Designing a minibinder against a YruB-family glutaredoxin-like protein

The target, a YruB-family glutaredoxin-like protein from Bacillota: MVKVYSMPDCPWCKKAKAYLNTKGIDYIDINVEKDIAGRKELLEISKEQNIPTININGNIIVGFDKDKIDEYLNL

The starting binder, 73 residues long: QNKEEKKLKKIKKKIRKKMKKKGVPESIFANIVLNVLLTVKGSIDKITDEDINKYVDYYFEKIKEEPDQFSLL

Co-folded model of the target and the binder:
């Protein structure tokens, strides 16, 4: 399960999603601007309250950290 | 839904204006929007200029303190 917490007006969110798309990874895009439940989820999983935030099977990545994405997805 | 979208659009314009005045990079815009929304717990009507200034100032200072940490946001 891969979830991306993002907004449309977020350049690094777009880069993170583009990277996942390039690698053929399916993910759930959670729009934290409009999705109140998604905002609450983000608060529960991350102290930093920043986007992009990526949850890969319970491993939380804050920011577009390509090395950690590769590690948790075994890329 | 349309009413909340219009209110948010006006708030976003105000955030960008304050960011430009302070010199905060556009790349941080979405994170400021997120934190303003988190502060008012979903009540857009309660967003004040003080709320906006708080997060614009916060990210302005954090970028200076930890530039590498904010290079991925």
């Amino acid at each position: 399960m891969v979830k991306v917490y993002s907004m449309p007006d977020c350049p690094w969110c777009k880069k993170a999603k583009a990277y996942l798309n390039t690698k053929g990874i399916d993910y759930i895009d959670i729009n934290v601007e409009k999705d109140i439940a998604g905002r609450k989820e983000l608060l529960e999983i991350s102290k930093e309250q920043n986007i992009p935030t990526i949850n890969i099977n319970g491993n939380i990545i804050v920011g577009f950290d390509k090395d950690k994405i590769d590690e948790y997805l075994n890329l | 839904q349309n009413k909340e979208e219009k209110k948010l659009k006006k708030i976003k314009k105000k955030i960008r204006k304050k960011m430009k005045k302070k010199g905060v990079p556009e790349s941080i815009f979405a994170n400021i929007v997120l934190n303003v929304l988190l502060t008012v717990k979903g009540s857009i009507d309660k967003i004040t200029d003080e709320d906006i200034n708080k997060y614009v100032d916060y990210y302005f200072e954090k970028i200076k303190e930890e530039p590498d940490q904010f290079s991925l946001l």

The site on the target is built mostly from loops: Met7, Asp9 and Cys10, the stretch from Val32 to Lys34, the stretch from Glu48 to Pro52, and Gly63 and Phe64. Helices add Pro11, Trp12, Arg39, Leu42 and Leu43. The starting binder lays its second helix across this surface, with further contacts from its first and third helices and its C-terminal tail. Every structure and outcome here is a computed prediction, and none comes from an experiment. Each mutant is compared with the parent sequence, meaning the best design up to that point. Mutations always refer to the binder.

The first mutant is E65K, a charge reversal in the third helix, where Glu65 has no lasting contact with the target. It is predicted to be neutral, and the parent stays. Lys65 does not engage the target either, which probably explains the indifference, although the binder's Leu72 loses its contact with the target's Asp65.

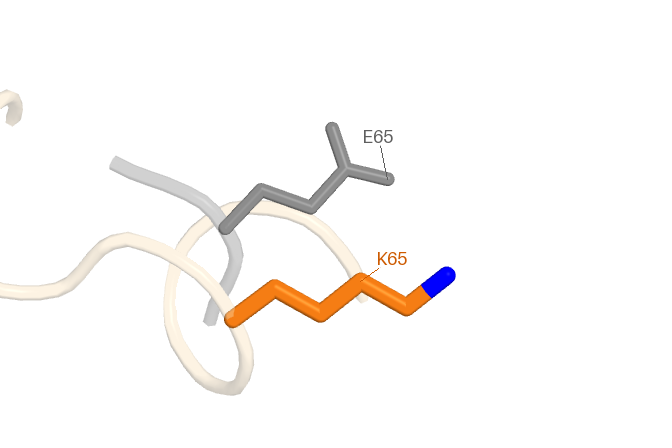
Close-up of E65K, with the old side chain gray and the new one orange; target residues, blue in these views, are too distant to be drawn here. Here and below, any dashes link polar atoms that lie close in one sampled model; the description keeps to bonds found in a majority of the models.

Next is A30S+L72V+L73E. Ala30, in the second helix, sits against the target's Met7 and Cys10. In the tail, Leu72 lies along the target's Gly63, Phe64 and Asp65 and pairs its backbone with that of Phe64, while Leu73 touches Asn50 and hydrogen-bonds through its backbone to Trp12. This mutant comes out behind in the prediction. Ser30 gains a hydrogen bond to the Asp9 backbone but leaves Met7. Val72 touches only Trp12, and Glu73 merely grazes it. The loosened tail is a plausible cause, though the three mutations cannot be separated.

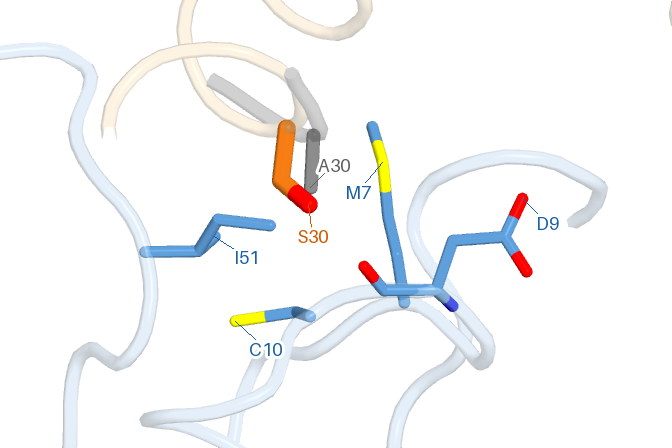
A30S with the target's Met7, Asp9, Cys10 and Ile51.

L72F on its own puts an aromatic ring in place of the leucine lying along the target's Gly63 to Asp65. The prediction is essentially unchanged, so Leu72 stays. Phe72 keeps the backbone pairing with Phe64 and trades Gly63 and Asp65 for Trp12, while the backbone bond to Trp12 passes from the binder's Leu73 to Ser71. It looks like an even exchange.

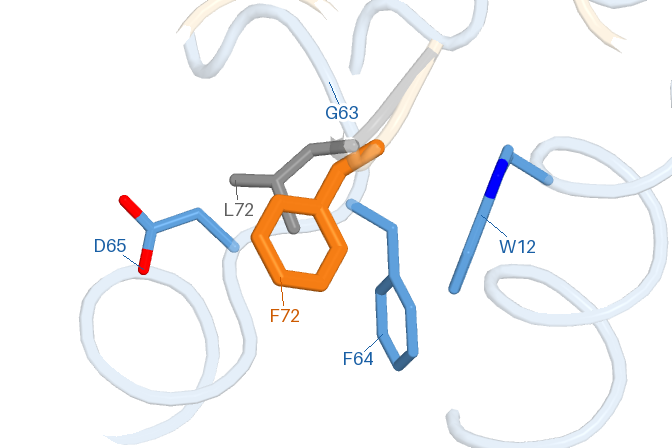
L72F with the target's Trp12, Gly63, Phe64 and Asp65.

N31L+L34I+L37I alters the middle of the second helix. Asn31 rests on the target's Asn50 and Ile51 and hydrogen-bonds to the Ile51 backbone. Leu34 nestles among Met7, Val32, Arg39, Leu42, Asn50 and Ile51, and Leu37 leans on Arg39. The combination is predicted to be strongly deleterious. Ile37 still meets Arg39, but Leu31 cannot make the side-chain hydrogen bond, Ile34 reaches only Val32, and the tail's backbone bond to Phe64 disappears. Isoleucine branches closer to the backbone than leucine and may fill the pocket poorly, but the lost bonds could matter as much.

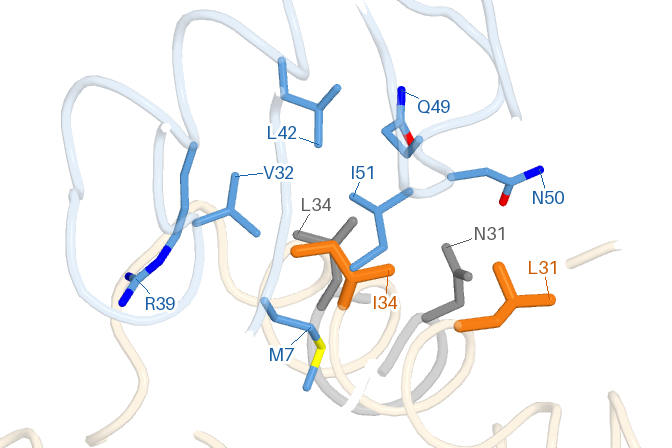
L34I and N31L with target residues including Met7, Val32, Leu42, Asn50 and Ile51.

Y59K replaces the third-helix tyrosine that hydrogen-bonds to the target's Asn50. It falls behind the parent in the prediction. Lys59 still bonds to Asn50, but the binder's Asn35 loses its bond to the target's Gln49 backbone. Perhaps the rigid ring supports this part of the interface better than a flexible chain does.

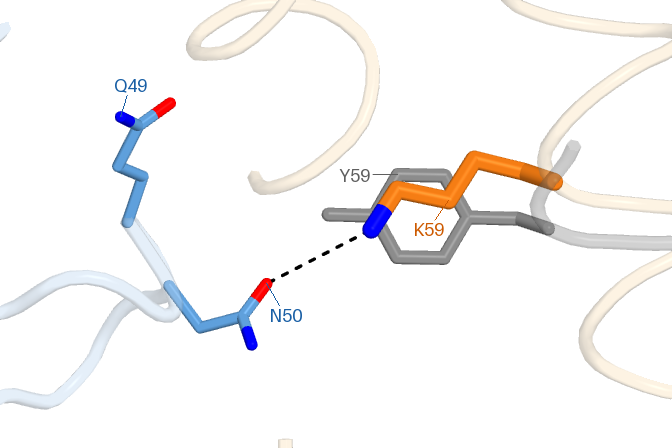
Y59K with the target's Gln49 and Asn50.

In K12R+A30L+L34K, the first-helix Lys12 starts with salt bridges to the target's Asp9 and Glu33, Ala30 sits against Met7 and Cys10, and Leu34 occupies its largely hydrophobic pocket. The predicted effect is severely deleterious. The complex cannot be modelled with confidence, so there are no new contacts to read. Burying a charge at 34 and crowding position 30 are both reasonable suspects, and K12R cannot be judged from this mixture.

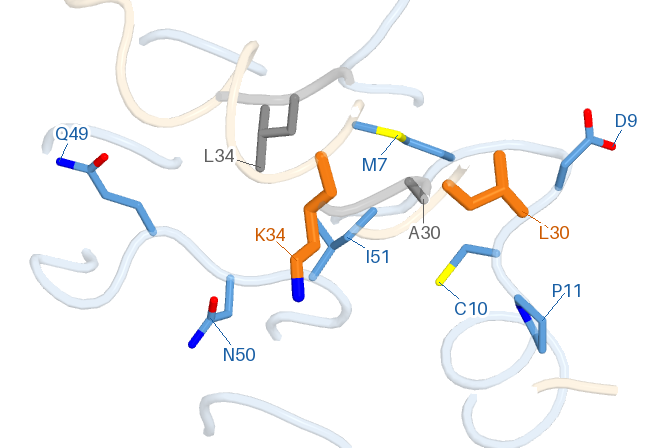
L34K and A30L with target residues including Met7, Cys10, Asn50 and Ile51.

L72N puts a small polar side chain at the tail position that runs along the target's Gly63 to Asp65. It comes out ahead in the prediction and becomes the parent sequence. Asn72 touches Trp12, Gly63 and Phe64, keeps the backbone pairing with Phe64, and adds a side-chain hydrogen bond to the Phe64 backbone. Neither leucine nor phenylalanine can offer that bond, making it the likely source of the gain.

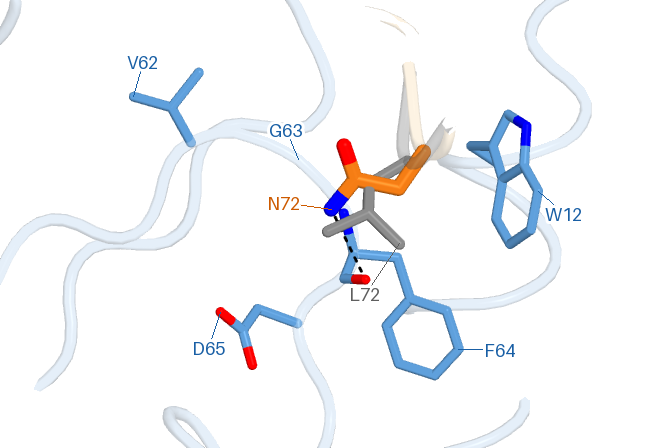
L72N with the target's Trp12 and Val62 through Asp65.

L38I+Q69K+S71K follows. Leu38, in the second helix, contacts the target's Arg39, Leu43 and Gln49. In the fourth helix, Gln69 has no consistent partner and Ser71 only brushes Trp12. The set is predicted to be beneficial, and all three mutations join the parent. Ile38 keeps the same neighbors, Lys69 forms a salt bridge with the target's Glu48, and the Lys71 backbone hydrogen-bonds to Trp12, while Asn72 slips off Gly63. The new polar contacts may account for the gain, but no mutant tests them separately.

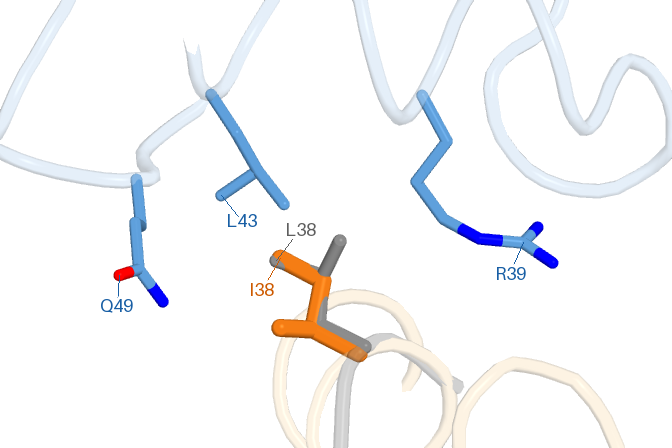
L38I with the target's Arg39, Leu43 and Gln49.

N35R lengthens a second-helix residue that hydrogen-bonds to both the side chain and the backbone of the target's Gln49. The prediction puts it behind the parent. Arg35 keeps the side-chain bond, but its backbone partner becomes Glu48. The shorter asparagine seems better sized to hold both parts of Gln49.

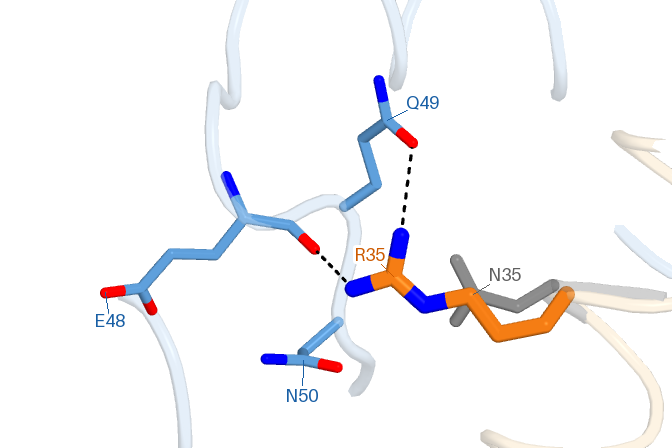
N35R with the target's Glu48, Gln49 and Asn50.

F29Y adds a hydroxyl to the second-helix ring that rests against the target's Asp9. This is predicted to be deleterious. Tyr29 stays against Asp9 without gaining a hydrogen bond, and the binder's Lys12 loses its salt bridge to that residue. The hydroxyl may be disturbing the charge pair.

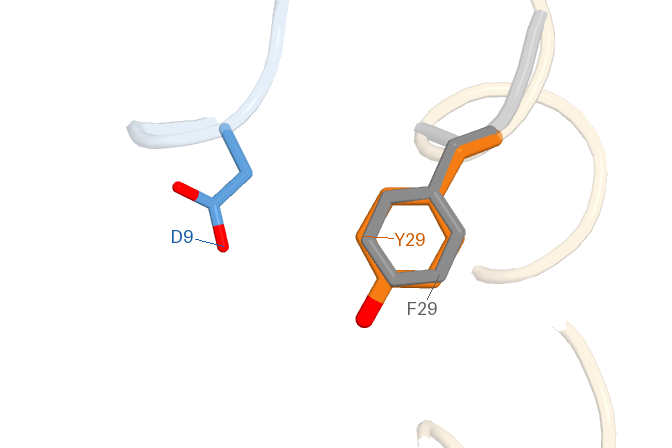
F29Y with the target's Asp9.

N31L+V33I+N72W changes Asn31, bonded to the target's Ile51 backbone, Val33, which touches Met7, and Asn72, bonded to the Phe64 backbone. It comes out far behind in the prediction. Ile33 still touches Met7, but Leu31 keeps only Asn50, and Trp72 only Trp12. The binder's Asn35 also lets go of Gln49, and Leu34 of Met7. Losing so much hydrogen bonding probably outweighs any added hydrophobic surface, though the blame cannot be divided.

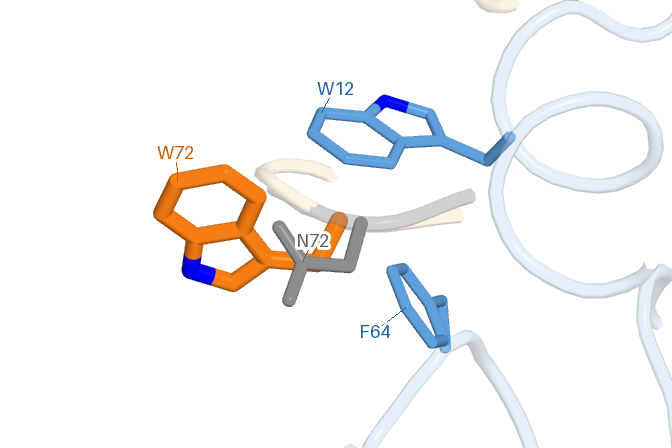
N72W with the target's Trp12 and Phe64.

With K12Q+K71Y+L73F, the old contacts are the Lys12 salt bridges to the target's Asp9 and Glu33, the Lys71 backbone bond to Trp12, and Leu73 against Asn50. The prediction is a large step backward. Tyr71 preserves the backbone bond, and Phe73 adds contacts with Val62, Gly63 and Trp12. Gln12, however, only hydrogen-bonds to Glu33, with the binder's Arg16 picking up Asp9. The Lys69 bridge to Glu48 and the Asn35 bond to the Gln49 side chain also go. The extra aromatic contact apparently fails to cover these polar losses.

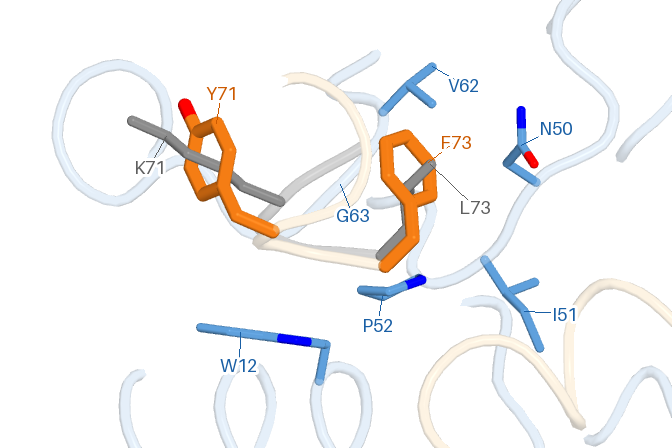
L73F and K71Y with target residues including Trp12, Asn50, Val62 and Gly63.

N31S shortens the residue that rests on the target's Asn50 and Ile51 and bonds to the Ile51 backbone. It is predicted to be deleterious. Ser31 retains the hydrogen bond but not the packing. Nearby contacts reshuffle, with the binder's Leu34 leaving Met7 and Ile51 for Gln49. Taken with the Leu31 mutants, this suggests that the position needs both a polar group and enough bulk.

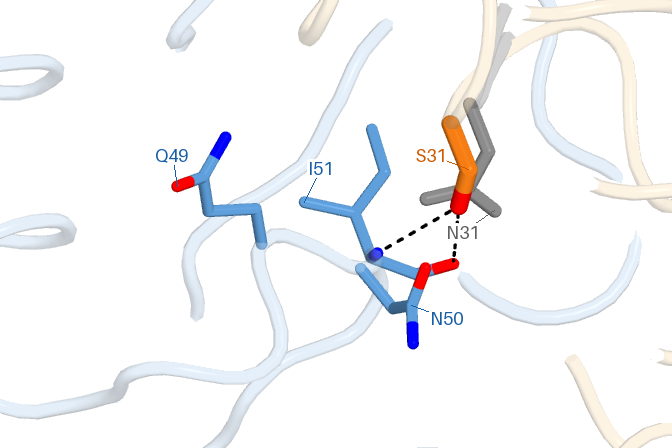
N31S with the target's Gln49, Asn50 and Ile51.

K12N removes the positive charge paired with the target's Asp9 and Glu33. The mutant lands behind the parent in the prediction. Like Gln12 earlier, Asn12 just hydrogen-bonds to Glu33, the binder's Arg16 takes over Asp9, and Lys69 loses Glu48. A neutral amide seems a poor substitute for a cation that reaches both acids.

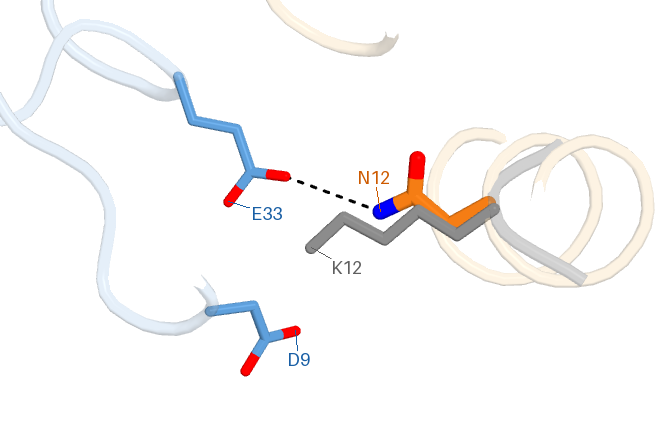
K12N with the target's Asp9 and Glu33.

S27H enlarges a residue early in the second helix that only skims the target's Pro11 and Trp12. It is predicted to be beneficial and is carried into the parent. His27 settles against Trp12, so the likely gain is a ring covering indole surface that serine could hardly reach.

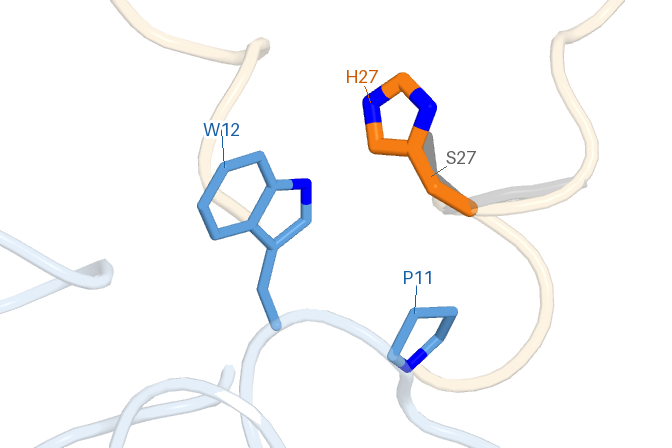
S27H with the target's Pro11 and Trp12.

N35L+I38K+L73F replaces Asn35, bonded to the target's Gln49, Ile38, lying on Arg39, Leu43 and Gln49, and Leu73, beside Asn50. The prediction drops far behind the parent. Leu35 makes no stable contact, and Lys38 keeps Leu43 and bonds to Gln49 but leaves Arg39. Phe73 adds Gly63, while Asn72 stops packing against Phe64. Losing the Asn35 bonds and placing a positive charge near Arg39 may both contribute.

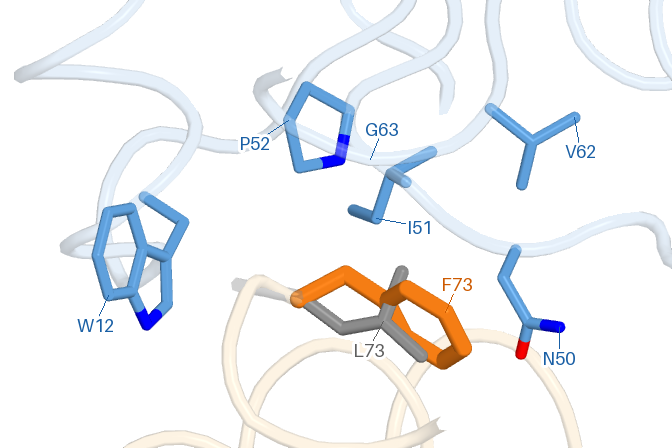
L73F with target residues including Trp12, Asn50, Val62 and Gly63.

N35K changes only the asparagine that holds the side chain and backbone of the target's Gln49. It comes out behind in the prediction. Lys35 bonds to the backbones of Glu48 and Gln49 but misses the Gln49 side chain. Like arginine, it keeps only part of the grip on Gln49, which probably explains the loss.

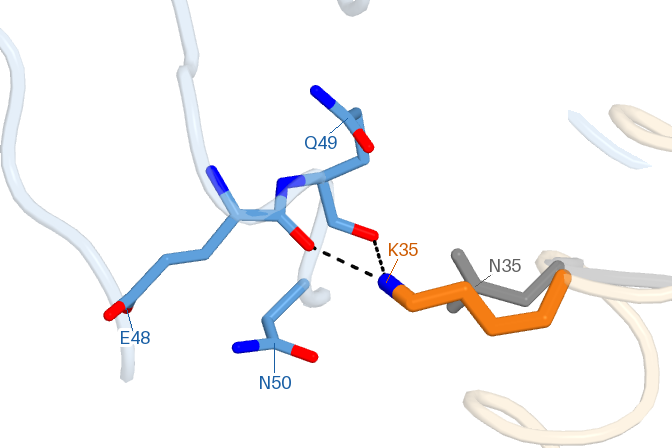
N35K with the target's Glu48, Gln49 and Asn50.

The best design overall is S27H+L38I+Q69K+S71K+L72N. It comes out far ahead of the start in the prediction, with a confidently modelled interface.

Its sequence is: QNKEEKKLKKIKKKIRKKMKKKGVPEHIFANIVLNVLITVKGSIDKITDEDINKYVDYYFEKIKEEPDKFKNL

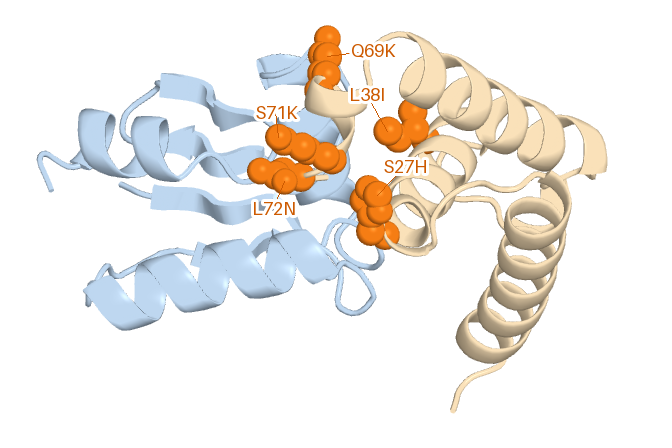
The final complex, with the target pale blue, the binder pale orange and the side chains that differ from the start as orange spheres.

For this target, the predictions favor a second helix that combines hydrophobic packing with well-fitted amides. Leu34 fills the pocket lined by the target's Met7, Val32, Leu42 and Ile51, flanked by a small Ala30 and aliphatic residues at 33, 37 and 38, although these positions were only varied in combinations. Asn31 bonds to the target's Ile51 backbone, Asn35 to Gln49, and Asn72 in the tail to the Phe64 backbone. Around them, the predictions favor a positive Lys12 facing Asp9 and Glu33, Phe29 beside Asp9, Tyr59 at Asn50, and a histidine ring at 27 against Trp12. Lys69 and Lys71 are less certain, since they arrived together with Ile38 and the Lys69 salt bridge is absent from the final model.

The changes to avoid, by the same predictions, are a neutral amide at 12, a hydroxyl on the ring at 29, serine at 31, long basic side chains at 35 and lysine at 59. Combinations that disturb Leu34, replace Asn31 or Asn35 with leucine, or put phenylalanine at 73 all fare badly, even when they add contacts elsewhere.